# Side-chain changes in a nanobody designed against a YbaB/EbfC family protein

The target is a YbaB/EbfC DNA-binding family protein from Pilimelia, possibly a single domain of it: MRSSGGRDADRALAARVDGTYARFQRIREGAEALRRELSSLRVSVSSPDACVRATVDARGRLVDLHLDGSRCVGIDPAILARLITATVGEAAAQATAQVRSHVAAQLPESPAAPDLLADGDASGLLGRYAPGGPHSAGGRP

The starting binder is a 115-residue nanobody: QVQLQESGGGLVQAGGSLRLSCAASGSIGSILRWTWYRQAPGKQREWVATMFFTGTTVYASSVEGRFTLSRDNAKNTVYLQMNSLKPEDTAVYYCNLETQRGDYWGQGTQVTVSS

Backbone model:
């Protein structure tokens, strides 16, 4: 009595579950790869005269600042301060652009990818999927 | 390809003013910075002013307070307003546009300041 029709319906349901699980696993793997790439991301920008070089991380935090002594000679300190500030801001803007590019490459199938970039930086991504984030076991921010 | 067209150069008396324009055309993409350089005969090319992606402007000490950058994003154009011109400002002025796709230069425009 339980004919081939019932077994066909069970197989169809199992195939849909397997397909959904496979899509979820690809999204999770992409998110993990993205986290690894962003944790090591460094963006460096030099000022126009190469006097200043600023390096930021994926969050736009300044991680290195280099002043070339020979190229900075004679620069008014107020001008140098503005040049440093502008160079750091430029590096942060480029880092944001690179984060968006990495998200697009690793999570193209994810409906959540646009939401992960809603604030325009990596802060949500690093907190959301990092160890101890709201999506990890036992963790909290 | 991106092409840059400078304009606005010419001959002016000391103390006068000129406004240089640099217009970009073609597949420009994301603009990172606009920079003006100048080169007088027999001298090295000198940085004059830069507008960063954020709109922040920085100037060389020799022109600070006299020159002002501005832009028109709808026209992909940057302007250099040069006031209180001096004979030592005489040079060929070059526009540089840095984008994520590449680095582009104009042909230059002559500025001559007579005493």
């Amino acid at each position: 009595m339980r004919s081939s029709g019932g077994r066909d319906a069970d197989r169809a349901l199992a195939a849909r579950v397997d397909g959904t699980y496979a899509r979820f696993q690809r999204i999770r793997e992409g998110a993990e790869a993205l986290r690894r790439e962003l944790s090591s991301l460094r963006v460096s920008v030099s000022s126009p005269d190469a006097c200043v070089r600023a390096t930021v991380d994926a969050r736009g935090r300044l991680v290195d600042l280099h002043l070339d002594g020979s190229r900075c000679v004679g620069i008014d300190p107020a001008i140098l301060a503005r040049l440093i500030t502008a160079t750091v801001g430029e590096a942060a803007a480029q880092a944001t652009a690179q984060v968006r590019s990495h998200v697009a490459a690793q999570l193209p199938e994810s409906p959540a990818a646009p939401d992960l970039l809603a604030d325009g930086d990596a802060s949500g991504l690093l907190g959301r999927y990092a160890p101890g984030g709201p999506h990890s076991a036992g963790g909290r921010p | 390809q991106v092409q840059l067209q400078e304009s606005g150069g010419g001959l002016v008396q000391a103390g006068g003013s000129l406004r240089l324009s640099c217009a970009a055309s073609g597949s420009i993409g994301s603009i990172l910075r606009w920079t003006w350089y100048r080169q007088a005969p027999g001298k090295q090319r000198e940085w004059v002013a830069t507008m960063f992606f954020t709109g922040t402007t920085v100037y060389a000490s020799s022109v600070e307070g006299r020159f002002t950058l501005s832009r028109d994003n709808a026209k992909n154009t940057v302007y250099l307003q040069m006031n209180s011109l001096k004979p030592e400002d005489t040079a060929v002025y070059y526009c540089n546009l840095e984008t994520q796709r590449g680095d582009y230069w104009g042909q230059g425009t002559q500025v001559t300041v007579s005493s």

The site spans a target strand and loop (S44 to D49) and a helical face (I79 to Q94). The nanobody meets it mainly through CDR2, with help from CDR1 and the framework. Numbering is sequential along each chain, not an antibody scheme, and changes always concern the binder. All structures and binding outcomes here are computed, and none has been measured.

## Round 1: Q100F

Q100, in CDR3, has no steady contact with the target. Q100F is disfavored by the calculation. The variant has no reliable pose, and the contacts do not explain why.

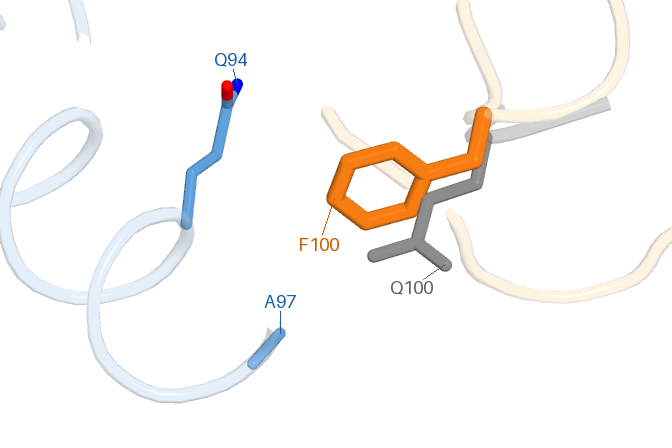
Q100F near target Q94 and A97, with the old side chain gray, the new one orange and target residues blue. Throughout, dashed lines are the polar contacts of just the one model drawn; the discussion ignores those that don't recur across predictions.

## Round 2: R33G

R33, in CDR1, hydrogen-bonds to the backbone of target S46. With glycine there, the design is less likely to bind, by the model. No dependable pose emerges, perhaps because glycine leaves no side chain to meet the target and loosens the loop.

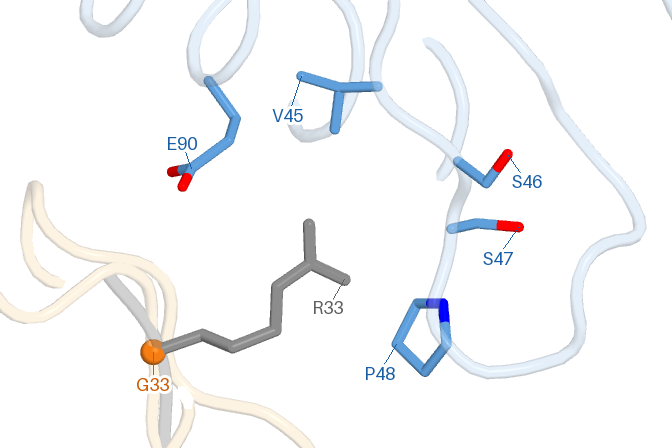
R33G laid onto the earlier pose, beside target V45 to P48 and E90.

## Round 3: F53S

F53, in CDR2, rests against target A93, and its backbone hydrogen-bonds to target E90. F53S comes out ahead in the prediction and becomes the working design. Serine keeps the backbone bond and adds a second bond to E90, while binder W47 and V58 gain contact with target I79 and R82, respectively. A small hydroxyl probably suits the carboxylate better than a phenyl ring does.

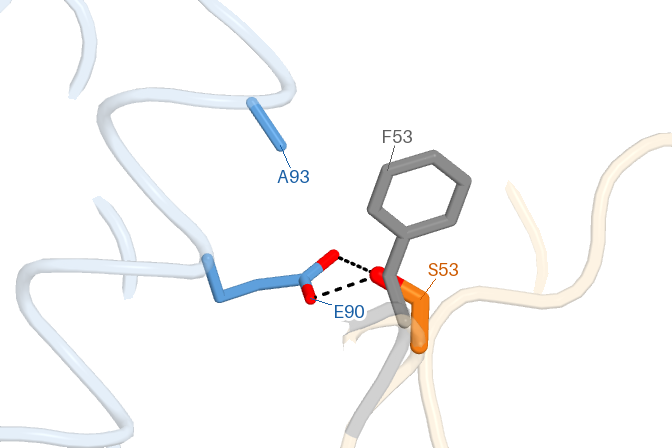
F53S with target E90 and A93.

## Round 4: T50W

T50, in CDR2, lies against target P48. T50W is expected to hurt binding. Tryptophan still touches P48, and binder S61 now reaches target I79, so the large ring may shift the fit without improving it.

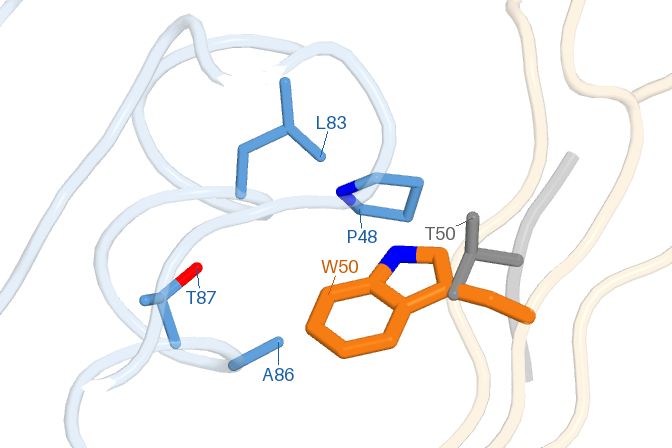
T50W with target P48, L83, A86 and T87.

## Round 5: L32N

L32, in CDR1, contacts target Q94. L32N leaves the prediction essentially unchanged and is not adopted. Asparagine only grazes target E90 and Q94, and the W47 and V58 contacts gained in round 3 disappear. Leucine itself seems to contribute little.

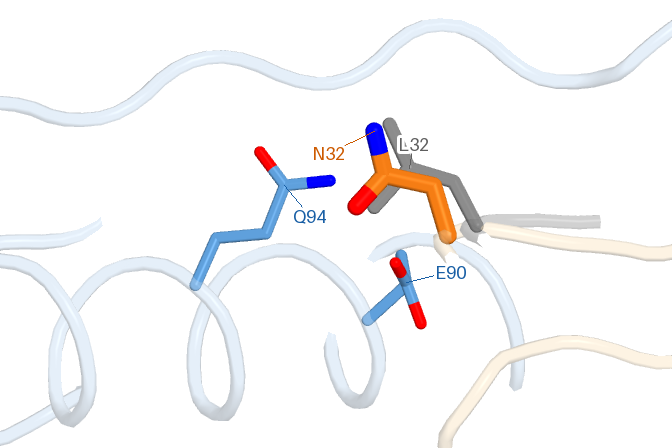
L32N with target E90 and Q94.

## Round 6: F52S

F52, in CDR2, covers target A86 and E90. F52S falls far behind in the prediction. The model cannot place the variant with confidence, plausibly because serine cannot replace the ring's broad nonpolar contact with the helix.

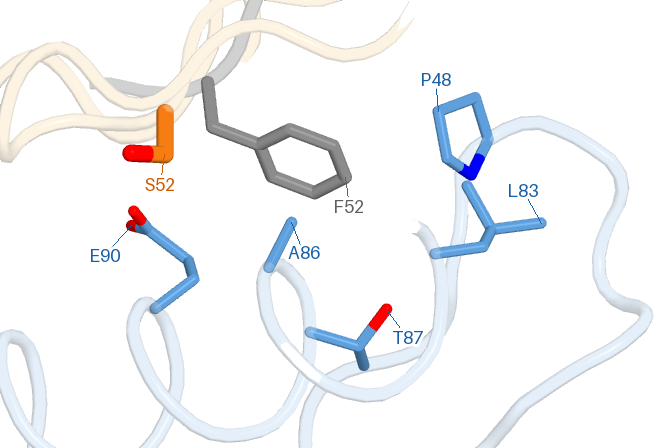
F52S with target P48, L83, A86, T87 and E90.

## Round 7: S53H/V58L

Both changes lie in CDR2, where S53 bonds twice to target E90 and V58 sits against target R82 and L83. The calculation strongly disfavors the pair. No reliable pose results. Either larger side chain could disturb the fit, and their effects cannot be separated.

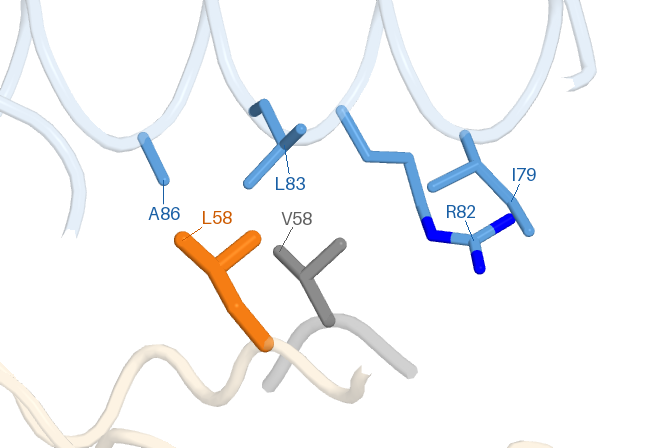
V58L with target I79, R82, L83 and A86.

## Round 8: S53N

S53N alone replaces the serine that bonds to target E90. The variant is much less likely to bind, by the model, and has no settled pose. Polarity is apparently not enough, and the amide may have the wrong geometry. Bulk alone is an unlikely cause, since the starting phenylalanine is accommodated.

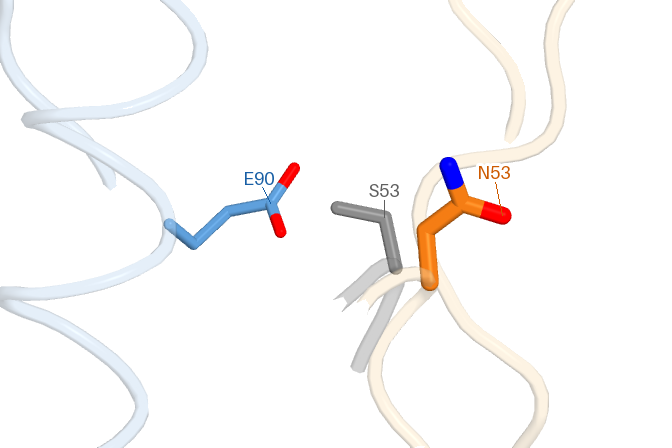
S53N with target E90.

## Round 9: V58N

V58N puts an amide in place of the valine touching target R82 and L83. It is expected to hurt binding badly. The pose becomes uncertain, possibly because a polar group is a poor partner for leucine and the aliphatic stem of arginine.

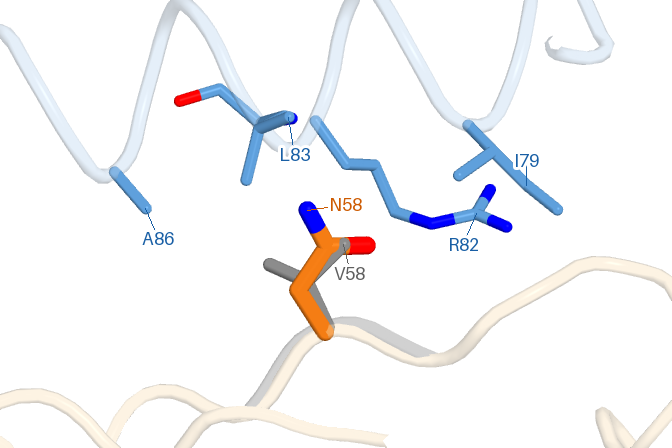
V58N laid onto the earlier pose, beside target I79, R82, L83 and A86.

## Round 10: V58M

V58M offers the same two target residues, R82 and L83, a longer nonpolar side chain. It comes out behind in the prediction. Methionine keeps both contacts and reaches target A86, but binder T56 loses A86 and binder W47 loses target I79. The extra length appears to come at its neighbors' expense.

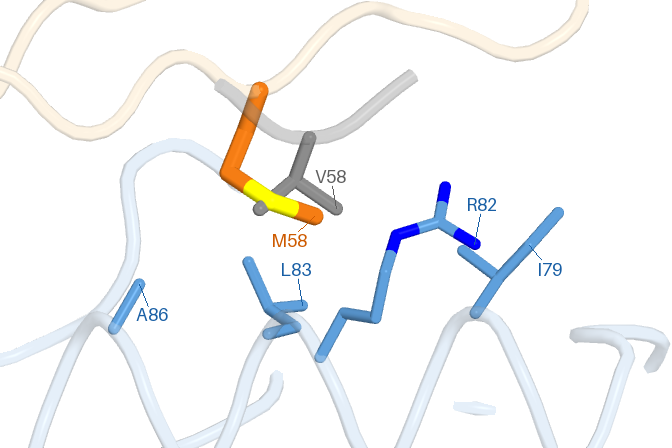
V58M with target I79, R82, L83 and A86.

## Round 11: F52M/V58W

F52M/V58W replaces the ring on target A86 and E90 and the valine on target R82 and L83. Predicted binding drops sharply, and no trustworthy pose remains. Loss of the flat ring at 52, crowding at 58, or both could be responsible.

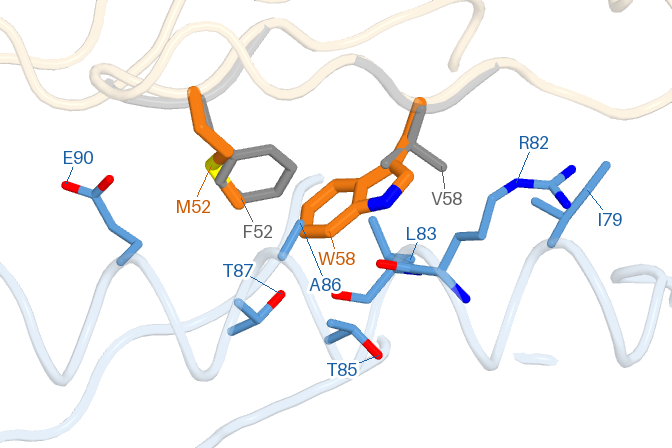
F52M/V58W laid onto the earlier pose, beside target I79, R82, L83, T85 to T87 and E90.

## Round 12: F52I/S53Y

These adjacent residues both meet target E90, F52 by packing and S53 by hydrogen bonds, and F52 also touches target A86. The double change is heavily disfavored by the calculation. It yields no reliable pose, perhaps because both kinds of E90 contact are disturbed at once.

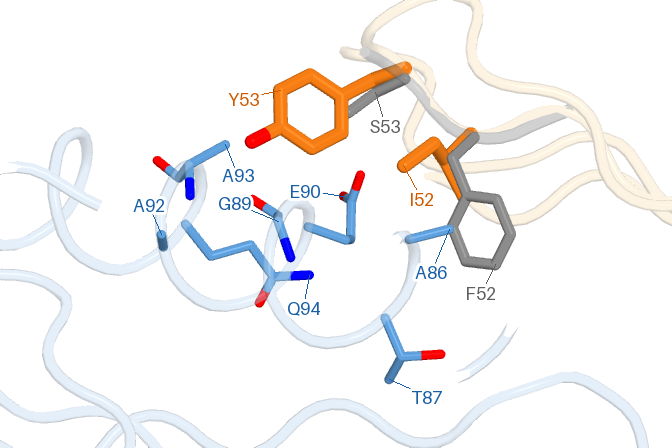
F52I/S53Y laid onto the earlier pose, beside target A86, T87, G89, E90 and A92 to Q94.

## Round 13: L32R/R33L

In the working design, L32 contacts target Q94, while R33 now only brushes target V45, S46 and E90. L32R/R33L comes out far ahead in the prediction and is carried forward with F53S. R32 keeps the Q94 contact, L33 settles against target P48 and E90, and binder framework R45 gains a salt bridge to target D49. Better packing at 33 is a plausible cause, but neither change is tested alone.

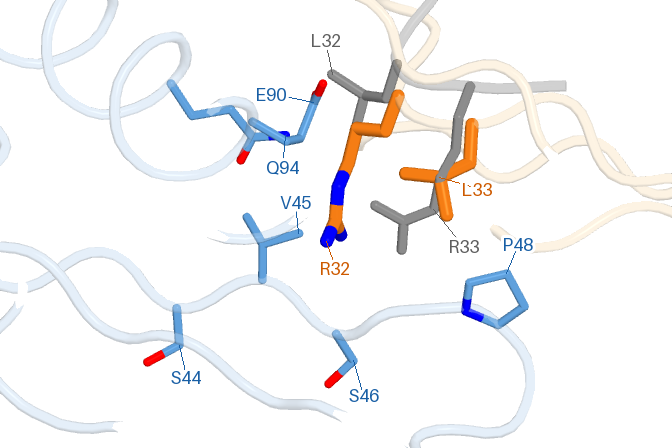
L32R/R33L with target S44 to S46, P48, E90 and Q94.

## Round 14: V58F

V58 still lies against target R82 and L83. With phenylalanine there, the design is far less likely to bind, by the model. The variant cannot be placed reliably, which, together with the methionine result, suggests limited room.

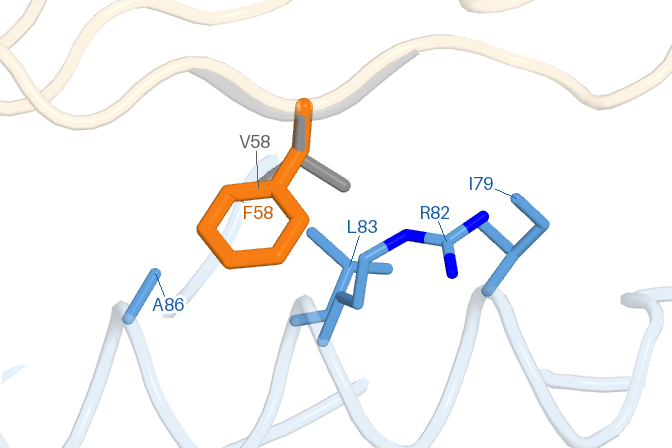
V58F laid onto the earlier pose, beside target I79, R82, L83 and A86.

## Round 15: T50S/F52Y

T50S removes a methyl group from the residue on target P48, and F52Y adds a hydroxyl to the ring on target A86 and E90. The calculation disfavors the combination. Y52 keeps those contacts and both touches and hydrogen-bonds to target T87, but S50 scarcely reaches P48, and binder T35 loses it. Thinner packing around the proline may outweigh the new bond, though neither change is isolated.

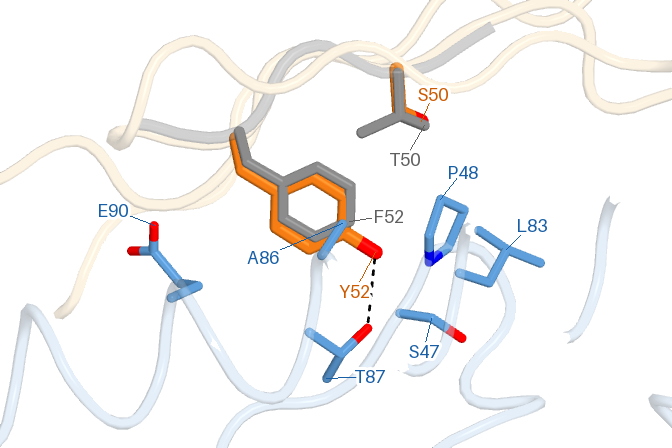
T50S/F52Y with target S47, P48, L83, A86, T87 and E90.

## Round 16: L33Y

L33 contacts target P48 and E90. L33Y is expected to help binding and is kept. Tyrosine lies along target S46, S47 and P48 and hydrogen-bonds to the backbones of both serines. Target L83 gains contact with binder F52 and loses it with binder W47. Tyrosine probably succeeds by combining a packing surface with a hydroxyl for the exposed backbone.

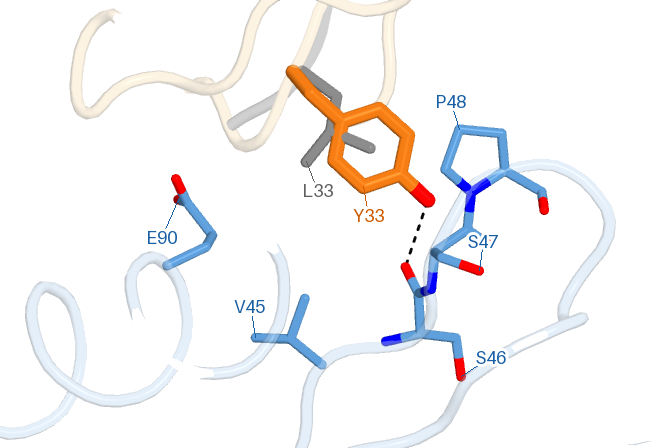
L33Y with target V45 to P48 and E90.

## The final design and what the target wants

The best design carries L32R/R33Y/F53S. It has a confidently modelled interface and is far more likely to bind than the start, by the model: QVQLQESGGGLVQAGGSLRLSCAASGSIGSIRYWTWYRQAPGKQREWVATMFSTGTTVYASSVEGRFTLSRDNAKNTVYLQMNSLKPEDTAVYYCNLETQRGDYWGQGTQVTVSS

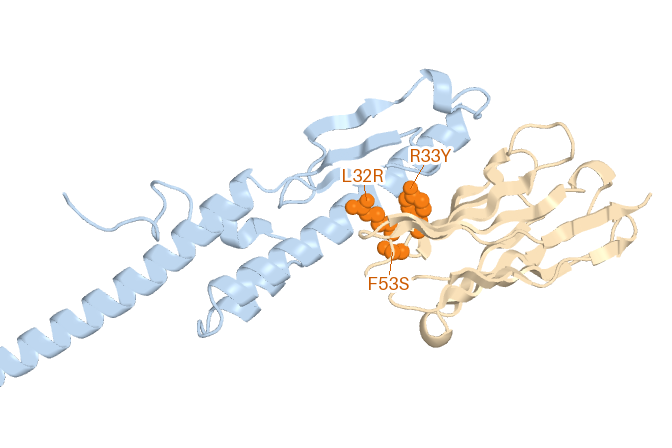
The final complex, with the target pale blue, the binder pale orange and side chains that differ from the start as orange spheres.

At the target's strand and loop, the predictions favor enclosing P48 with binder Y33, T35, W47 and T50. Position 33 does best with a ring that also bonds to the backbone, and binder Y37 adds a hydrogen bond to target D49.

Along the helix, they favor phenylalanine at binder position 52, covering target L83, A86, T87 and E90, and serine at 53, bonding to E90. Position 58 suits a compact nonpolar valine against target R82 and L83. Polar contacts flank this core, with binder R32 bonding to target Q94 and binder E64 forming a salt bridge with target R82.

The calculations argue against glycine at 33, tryptophan at 50, serine at 52, asparagine at 53, larger or polar residues at 58, and phenylalanine at 100. Added contacts alone do not ensure a better prediction, as T50W and V58M show.